Client: My target is the thiamine biosynthesis protein ThiS from Actinomyces, with this sequence: MIATFFDYTVEFSKVNQLSEVVSIMAQECPEFTDACLLDQKNLHPSVIVVVDGVVINQTRDSCLSGASSVEFLLQLSGG

The starting design is a 73-residue minibinder: SSERMFKQRLRLIKYLIANGAEESLKKQYENMKKNRVSKKILRRILKELKKMKTENKDLLEMMMSMIEELIAQ

Modelled complex:
Amino acid sequence: MIATFFDYTVEFSKVNQLSEVVSIMAQECPEFTDACLLDQKNLHPSVIVVVDGVVINQTRDSCLSGASSVEFLLQLSGG
Amino acid sequence: SSERMFKQRLRLIKYLIANGAEESLKKQYENMKKNRVSKKILRRILKELKKMKTENKDLLEMMMSMIEELIAQ
């Protein structure tokens, strides 16, 4: 499974929950923690999560069974 | 860098079009307008969107039209 934020890519053993991917990214990528997390654990609601090309609703801990990739994108709102 | 931000913005716009996320696309238009994204960058985005293949052709055309409007200003 691959997780991506900007130009950072982390490859890891397959996990089943979005929260597990977030934890791995927070551990491996300080920029992800700074930009995407509210409290070093929970994604900011403005972060767009894309699983195998599909935008998902991150207001729930989503099941990733069968997923190959997760991408985190910032909504570039404001100035 | 501006190249990093361009790539991120383009990837986001393409995903939003592919997923039918009209409201989020309008937010990206307002963001580009507010931040006065350069005509060079806008033309680069437009060029890449012209190559895009999607079932959501209405949203693709809407986004391209909004970008053309910003270029024309």

Where does it sit?

Consultant: Its first helix lies across target strand residues Ile48, Val50, Glu71 and Leu73, with the loop residues Phe6 and Asp7 and the helical Glu31 at one end, and the Gly53 to Val55 loop at the other. Its second helix meets the target's C-terminal tail, Gln75 to Gly79. Every structure and every effect on binding here is computed, with no measurement behind it. Each variant is compared with the best design so far, the reference.

Client: The binder's Gln8, in the first helix, rests against the target's Phe6 and Leu73. What does Q8L do?

Consultant: Predicted affinity is far lower, and the variant has no reliable pose. Leucine might seem a natural partner for those hydrophobic residues, but the position may need a polar group or a different shape.

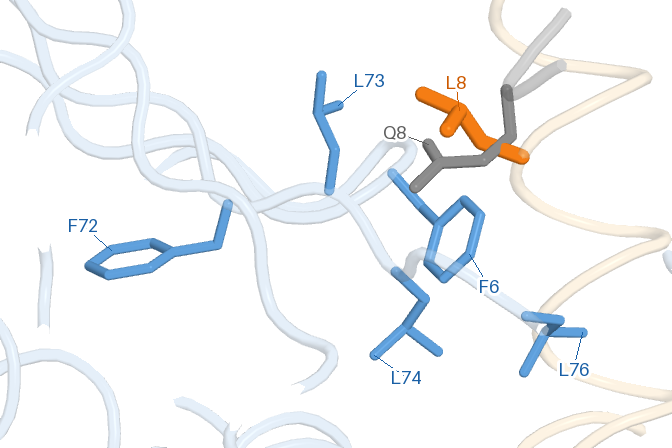
Q8L near the target's Phe6, Leu73 and Leu74, with the old side chain gray, the new one orange and target residues blue. Here and below, any dashes link polar atoms that lie close in one sampled model; the text counts only contacts that most of the models share.

Client: In the second helix, the binder's Asn31 hydrogen-bonds to the backbone of target Leu76 and touches Ser77. What about N31Q?

Consultant: That swap is predicted to be neutral. The longer glutamine only grazes those two residues, which suggests the original hydrogen bond is dispensable.

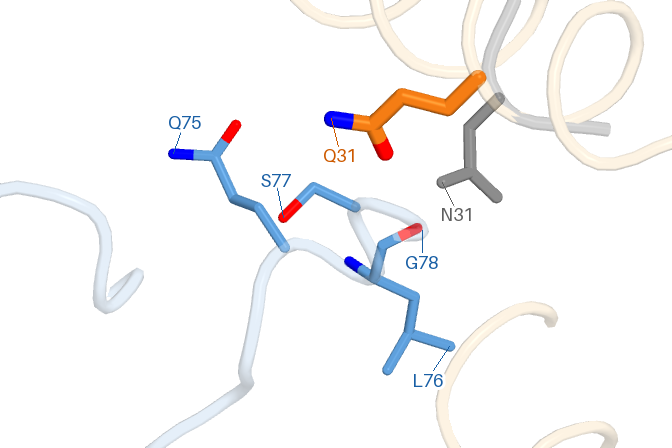
N31Q beside the target's Leu76 and Ser77.

Client: The binder's Arg11 forms a salt bridge with target Glu71, and its Gln28 just brushes target Gln75. How do R11M and Q28P fare together?

Consultant: The pair is predicted to destabilize the complex, and no dependable pose emerges. Methionine cannot make the salt bridge, and proline tends to disrupt a helix. Either could be responsible.

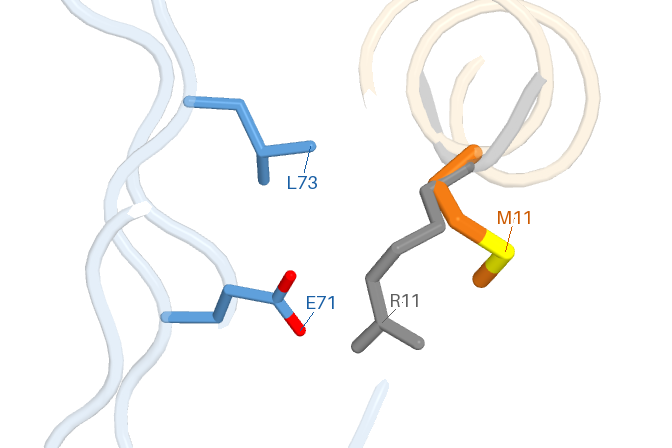
R11M near the target's Glu71 and Leu73, with the variant laid onto the earlier design's pose.

Client: Suppose R11E is combined with N31R, replacing the binder's partners for target Glu71 and for Leu76 and Ser77?

Consultant: Predicted affinity is about the same, but the binder sits differently. Its Glu11 now lies against the target's Leu74 and Leu76 and hydrogen-bonds to Ser77. Its Arg31 forms a salt bridge with target Asp7, and both touches and hydrogen-bonds to target Tyr8. New partners may compensate for the lost ones, so this says little about either swap in the original pose. The starting design remains the reference.

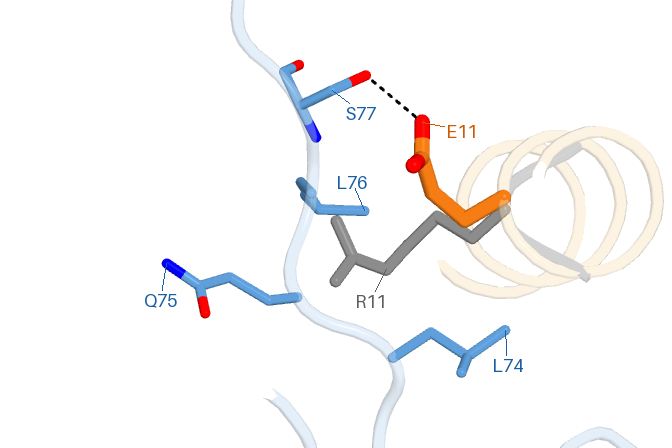
R11E near the target's Leu74, Leu76 and Ser77, with the old binder laid onto the new pose.

Client: What about Q28S alone, where the binder's glutamine hardly reaches target Gln75?

Consultant: Predicted affinity is much higher, and this becomes the reference. Ser28 hydrogen-bonds to target Gln75, and so does the backbone of binder Ser24. A smaller side chain probably lets Gln75 settle against the second helix, so the room it leaves may matter as much as its hydroxyl.

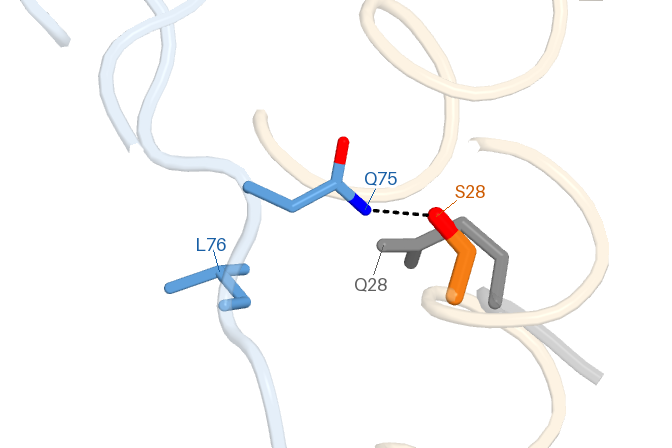
Q28S beside the target's Gln75 and Leu76.

Client: On that new reference, what does Q8N do to the binder's contacts with target Phe6 and Leu73?

Consultant: It is predicted to be neutral and is not kept. Asn8 still touches Phe6, leaves Leu73 and hydrogen-bonds to the backbone of target Leu74. The gain and loss may roughly cancel.

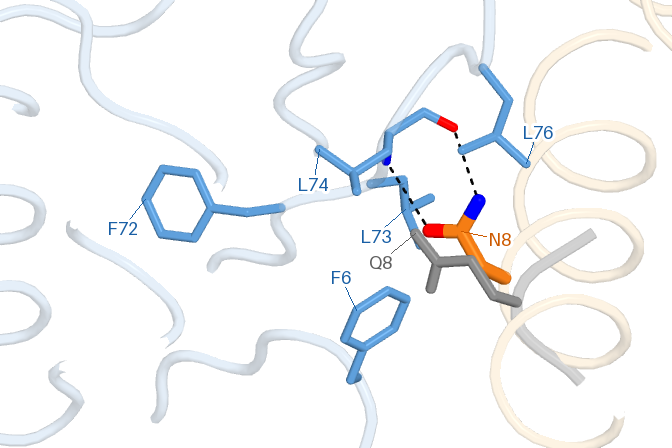
Q8N among the target's Phe6, Leu73 and Leu74.

Client: The binder's Ser24 bonds to target Gln75 through its backbone, and its Asn35 skims target Gly78. What comes of S24D with N35D?

Consultant: Together they are predicted to stabilize the complex, and both are carried forward. Asp24 keeps the backbone bond, while Asp35 lies against target Ser77 and hydrogen-bonds to the backbone of Gly78. Binder Ser28 loses its bond to Gln75. A better hold on the tail is a plausible reason, but neither swap can be credited alone.

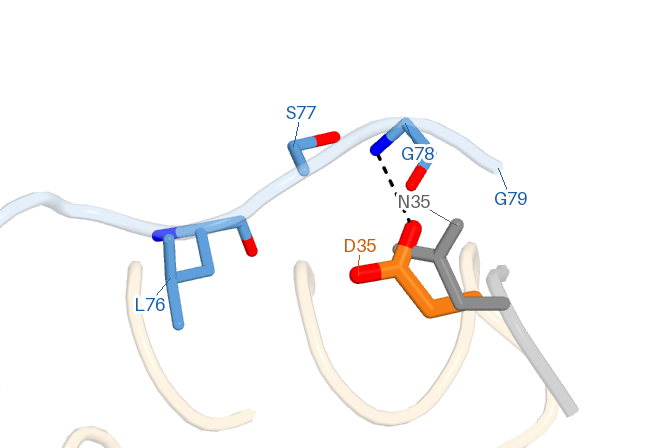
N35D beside the target's Ser77 and Gly78.

Client: In the first helix, the binder's Asn19 hydrogen-bonds to the backbone of target Gly53 and Val55, and nestles against Val54 and Val55. How does N19L do?

Consultant: It is predicted to be strongly deleterious, with no trustworthy pose. Leucine is similar in size, but its side chain cannot hydrogen-bond. The loop's exposed backbone probably needs a polar partner, even with valines alongside.

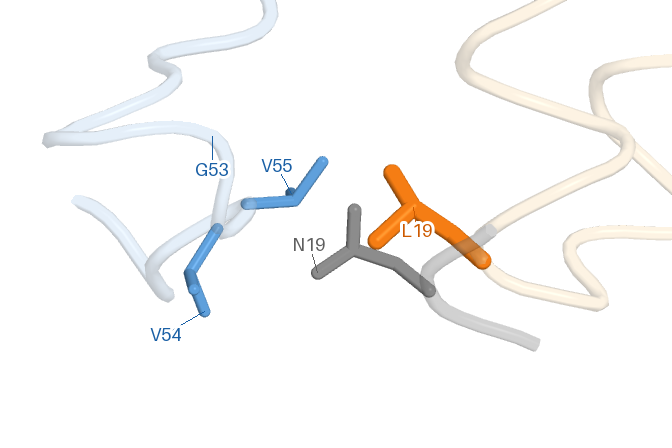
N19L at the target's Gly53, Val54 and Val55.

Client: The binder's Arg9 lies on target Leu76, and its Asp24 has that backbone bond to Gln75. What about R9F with D24E?

Consultant: Predicted affinity is lower. Glu24 adds a side-chain hydrogen bond to Gln75, but Phe9 scarcely meets Leu76. The binder's Gln8, Lys27 and Asn31 also lose contact with the target's Leu76, Gln75 and Ser77, respectively. Looser packing along the tail may outweigh the added bond, though the two swaps cannot be separated.

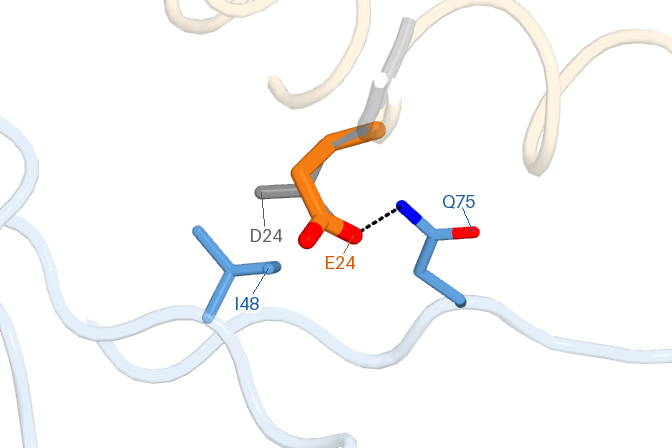
D24E near the target's Ile48 and Gln75.

Client: Early in the first helix, the binder's Arg4 leans on target Phe6 and forms salt bridges with the target's Asp7 and Glu31. What happens with R4I?

Consultant: That is predicted to destabilize the complex. Ile4 still touches Phe6, and binder Arg9 gains a hydrogen bond to the backbone of target Leu76, but the salt bridges are gone. Hydrophobic contact alone seems a poor substitute for positive charge at this acidic patch.

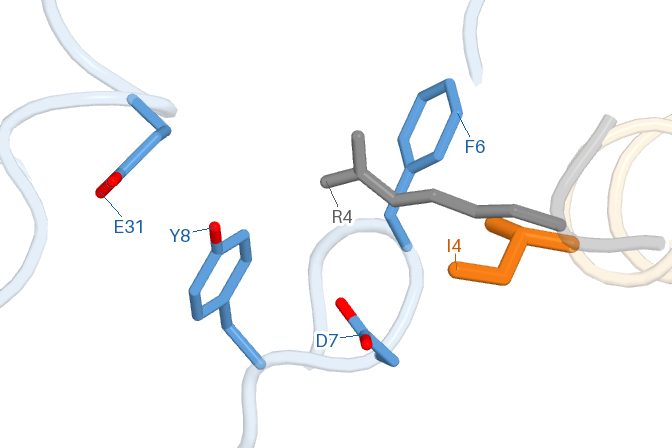
R4I beside the target's Phe6, Asp7 and Glu31.

Client: The binder's Tyr15 covers the target's Val50, Gly53, Glu71 and Leu73, and hydrogen-bonds to Glu71. And Y15H?

Consultant: Predicted affinity is essentially unchanged, so tyrosine stays. His15 covers less surface but keeps the Val50 and Leu73 contacts and the bond to Glu71. A ring with a hydrogen-bonding group may be all this position needs.

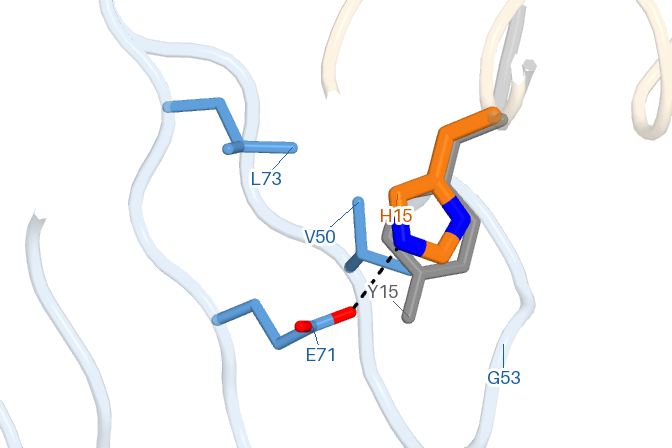
Y15H among the target's Val50, Gly53, Glu71 and Leu73.

Client: In the current reference, the binder's Gln8 touches the target's Phe6, Leu73 and Leu76. What does Q8N do here?

Consultant: Here it is predicted to be beneficial, and it joins the reference. Asn8 touches Phe6 and Leu76 and again hydrogen-bonds to the backbone of target Leu74, which leucine could not do. The same swap is neutral before S24D and N35D, so its value appears to depend on the rest of the binder. Those swaps may position the tail so that asparagine gains the bond while keeping Leu76 close.

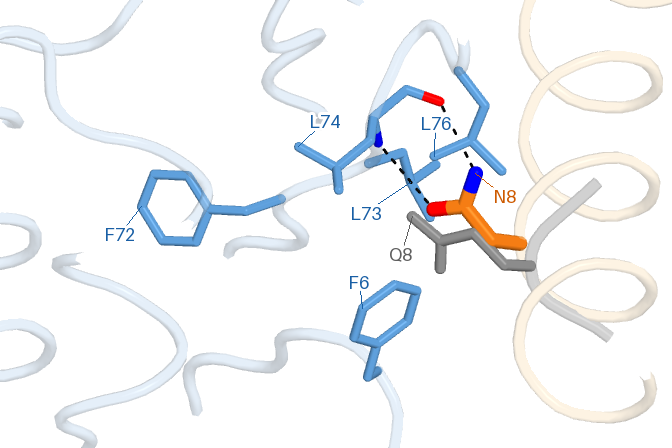
Q8N among the target's Phe6, Leu74 and Leu76.

Client: Back at the binder's Arg4, with its Phe6 contact and its salt bridges to target Asp7 and Glu31, what about R4E?

Consultant: Predicted affinity is far lower. Glu4 still touches Phe6 but puts a negative charge near target Asp7. Removing the positive charge is costly and reversing it appears costlier, which points to electrostatics.

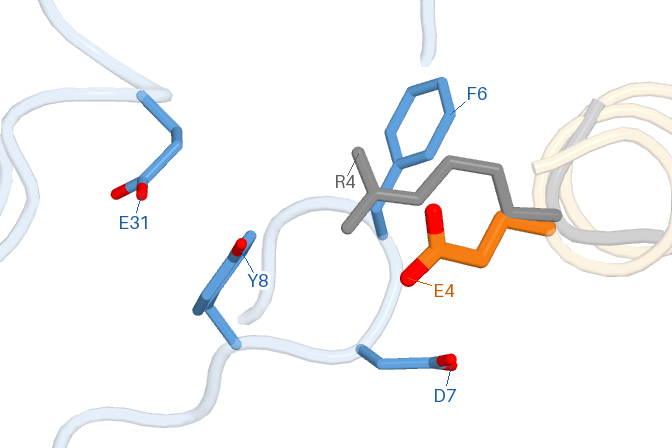
R4E near the target's Phe6, Asp7 and Glu31.

Client: The binder's Asp24 meets target Gln75 through its backbone. What does D24N change?

Consultant: The swap is predicted to be neutral and is not adopted. The backbone bond persists, as it does with serine and glutamate. Binder Ser28 takes over from Asn31 in bonding to Gln75, and binder Asn8 shifts its packing from target Leu76 to Leu74. The negative charge at position 24 seems unnecessary.

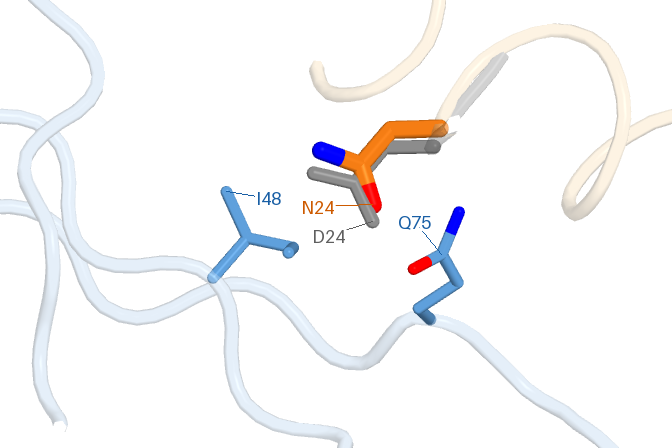
D24N near the target's Ile48 and Gln75.

Client: The binder's Asn31 now hydrogen-bonds to target Gln75 and the Leu76 backbone, and touches Leu76 and Ser77. How about N31H?

Consultant: Predicted affinity holds about level, so asparagine stays. His31 lies along Gln75, Leu76 and Ser77 and keeps the backbone bond. Binder Ser28 regains its bond to Gln75, while the binder's Asn8 and Lys27 lose touch with Leu76 and Gln75, respectively. As with glutamine, the position looks tolerant of other polar side chains.

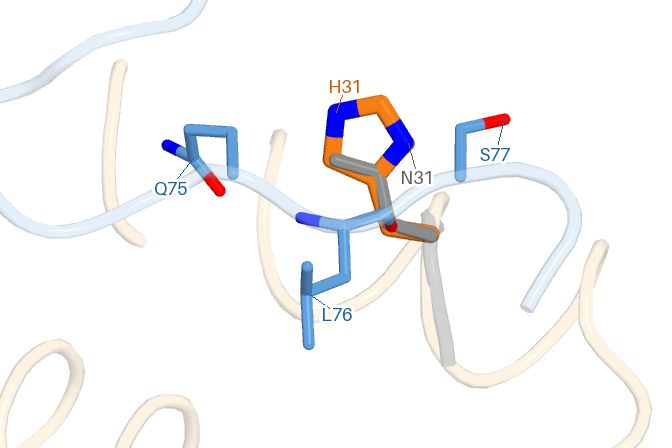
N31H along the target's Gln75, Leu76 and Ser77.

Client: The binder's Arg9 rests on target Leu76, while its Asp35 touches Ser77 and bonds to the backbone of Ser77 and Gly78. What do R9I and D35N do together?

Consultant: They are predicted to destabilize the complex severely. Ile9 still touches Leu76, but Asn35 only grazes the tail, without those hydrogen bonds. The binder's Met5 and Asn8 lose Leu76, and its Asn31 loses Ser77. The tail seems to slip away, and either swap could cause that. Both variants that replace Arg9 loosen this region, but each carries a second change.

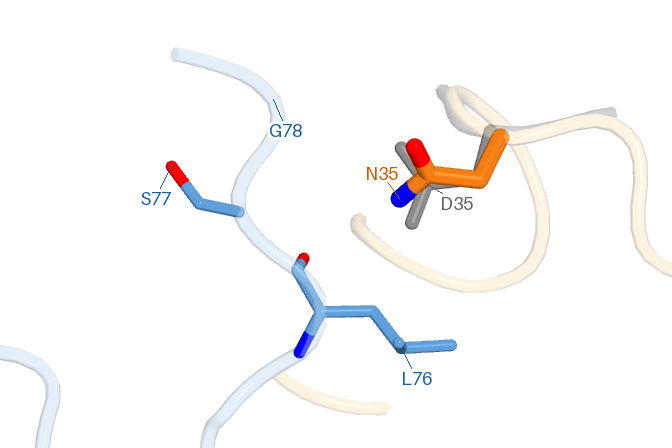
D35N beside the target's Leu76, Ser77 and Gly78.

Client: The binder's Leu16, in the first helix, makes only glancing contact with the target's Ile48, Val55 and Gln75. What about L16I?

Consultant: It is predicted to be highly deleterious. Ile16 makes no consistent target contact, and binder Asn31 loses its bond to Gln75. Those changes hardly explain so large an effect. Isoleucine branches close to the backbone, which might disturb how the binder's helices fit together.

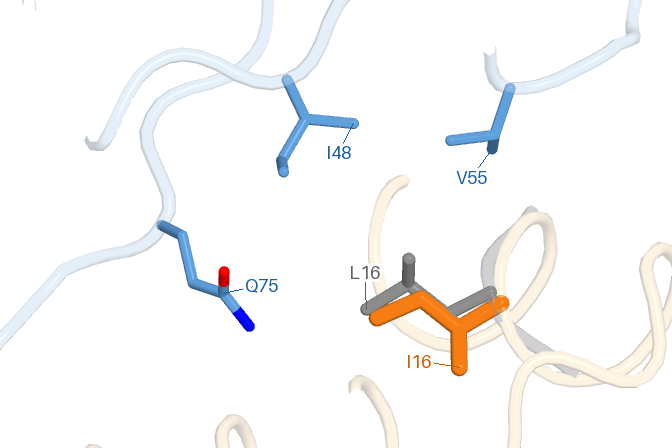
L16I near the target's Ile48, Val55 and Gln75.

Client: The binder's Asn19 bonds to the backbone of target Gly53 and Val55 and touches Val54 and Val55. How does N19T fare?

Consultant: Predicted affinity is much lower. Thr19 keeps the bond and contact with Val55, and binder Leu16 now touches Val55 too, but the links to Gly53 and Val54 are lost. Taken with leucine, this suggests that polarity alone is insufficient: asparagine's amide can donate and accept hydrogen bonds at the spacing this loop offers.

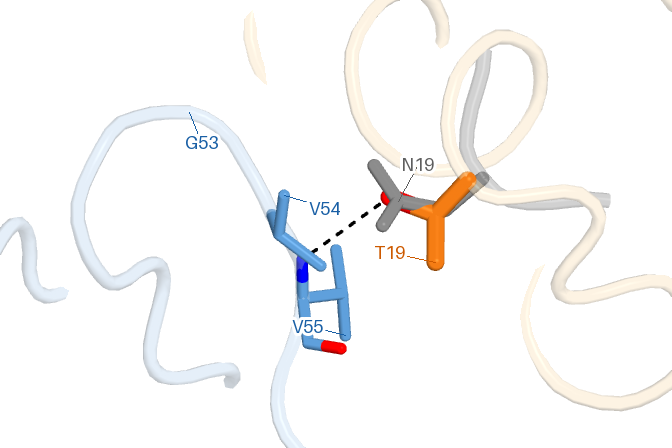
N19T at the target's Gly53, Val54 and Val55.

Client: And D35G, where the binder's aspartate touches target Ser77 and bonds to the backbone of Ser77 and Gly78?

Consultant: That is predicted to stabilize the complex, and it becomes the reference. Gly35 makes a backbone-to-backbone hydrogen bond with target Ser77. Binder Arg9 gains bonds to the backbone of Leu76 and Gly78, and binder Ser28 bonds to Gln75 again, while binder Asn31 loses its bond to Leu76. Removing the side chain probably lets the tail lie closer and reach Arg9. Aspartate's own bonds are therefore replaceable, provided the tail is held some other way.

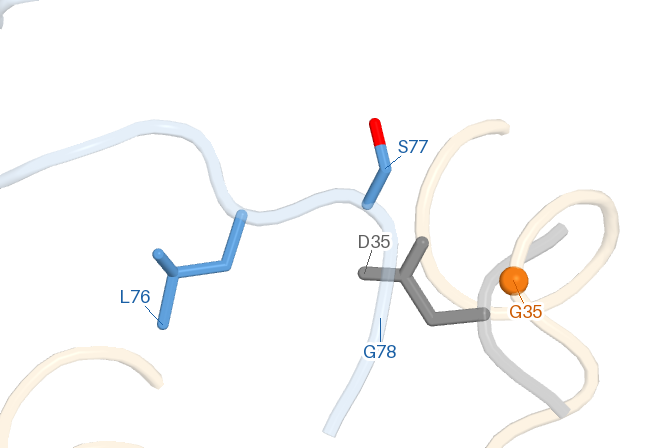
D35G beside the target's Leu76, Ser77 and Gly78.

Client: Which design comes out best overall?

Consultant: That one, which differs from the start by Q8N, S24D, Q28S and N35G. Its predicted affinity is far higher than the starting design's, and its interface is modelled with confidence. The sequence is: SSERMFKNRLRLIKYLIANGAEEDLKKSYENMKKGRVSKKILRRILKELKKMKTENKDLLEMMMSMIEELIAQ

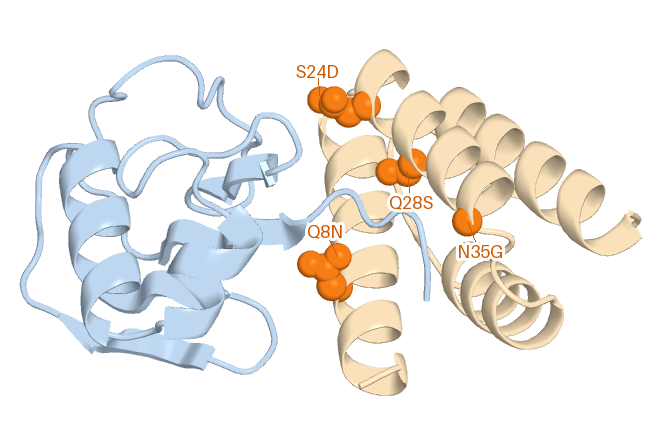
The whole final complex, with the target pale blue, the binder pale orange and the side chains that differ from the start as orange spheres.

Client: So what does this target want from a binder?

Consultant: Along the first helix, the predictions favor a positive side chain at position 4, facing the target's Asp7 and Glu31, and asparagine at 19 to bond with the backbone at Gly53 and Val55. They favor leucine at 16 and accept tyrosine or histidine at 15, over target Val50 and Leu73 and bonded to Glu71. The binder's Met5 and Leu12 supply hydrophobic contact and its Arg11 pairs with Glu71, though no variant isolates their contributions.

Around the target's tail, the predictions favor small side chains and hydrogen bonds, many of them to its backbone. Binder Asn8 reaches Leu74, Ser28 meets Gln75, and Gly35 lies against Ser77, with Arg9 bonding to Leu76 and Gly78. Binder positions 24 and 31 accept more than one polar residue.

They disfavor leucine at binder positions 8 and 19, threonine at 19, isoleucine at 16, and a hydrophobic or especially an acidic residue at 4. Proline at 28 and hydrophobic replacements at 9 or 11 are also suspect, although that evidence comes only from paired swaps.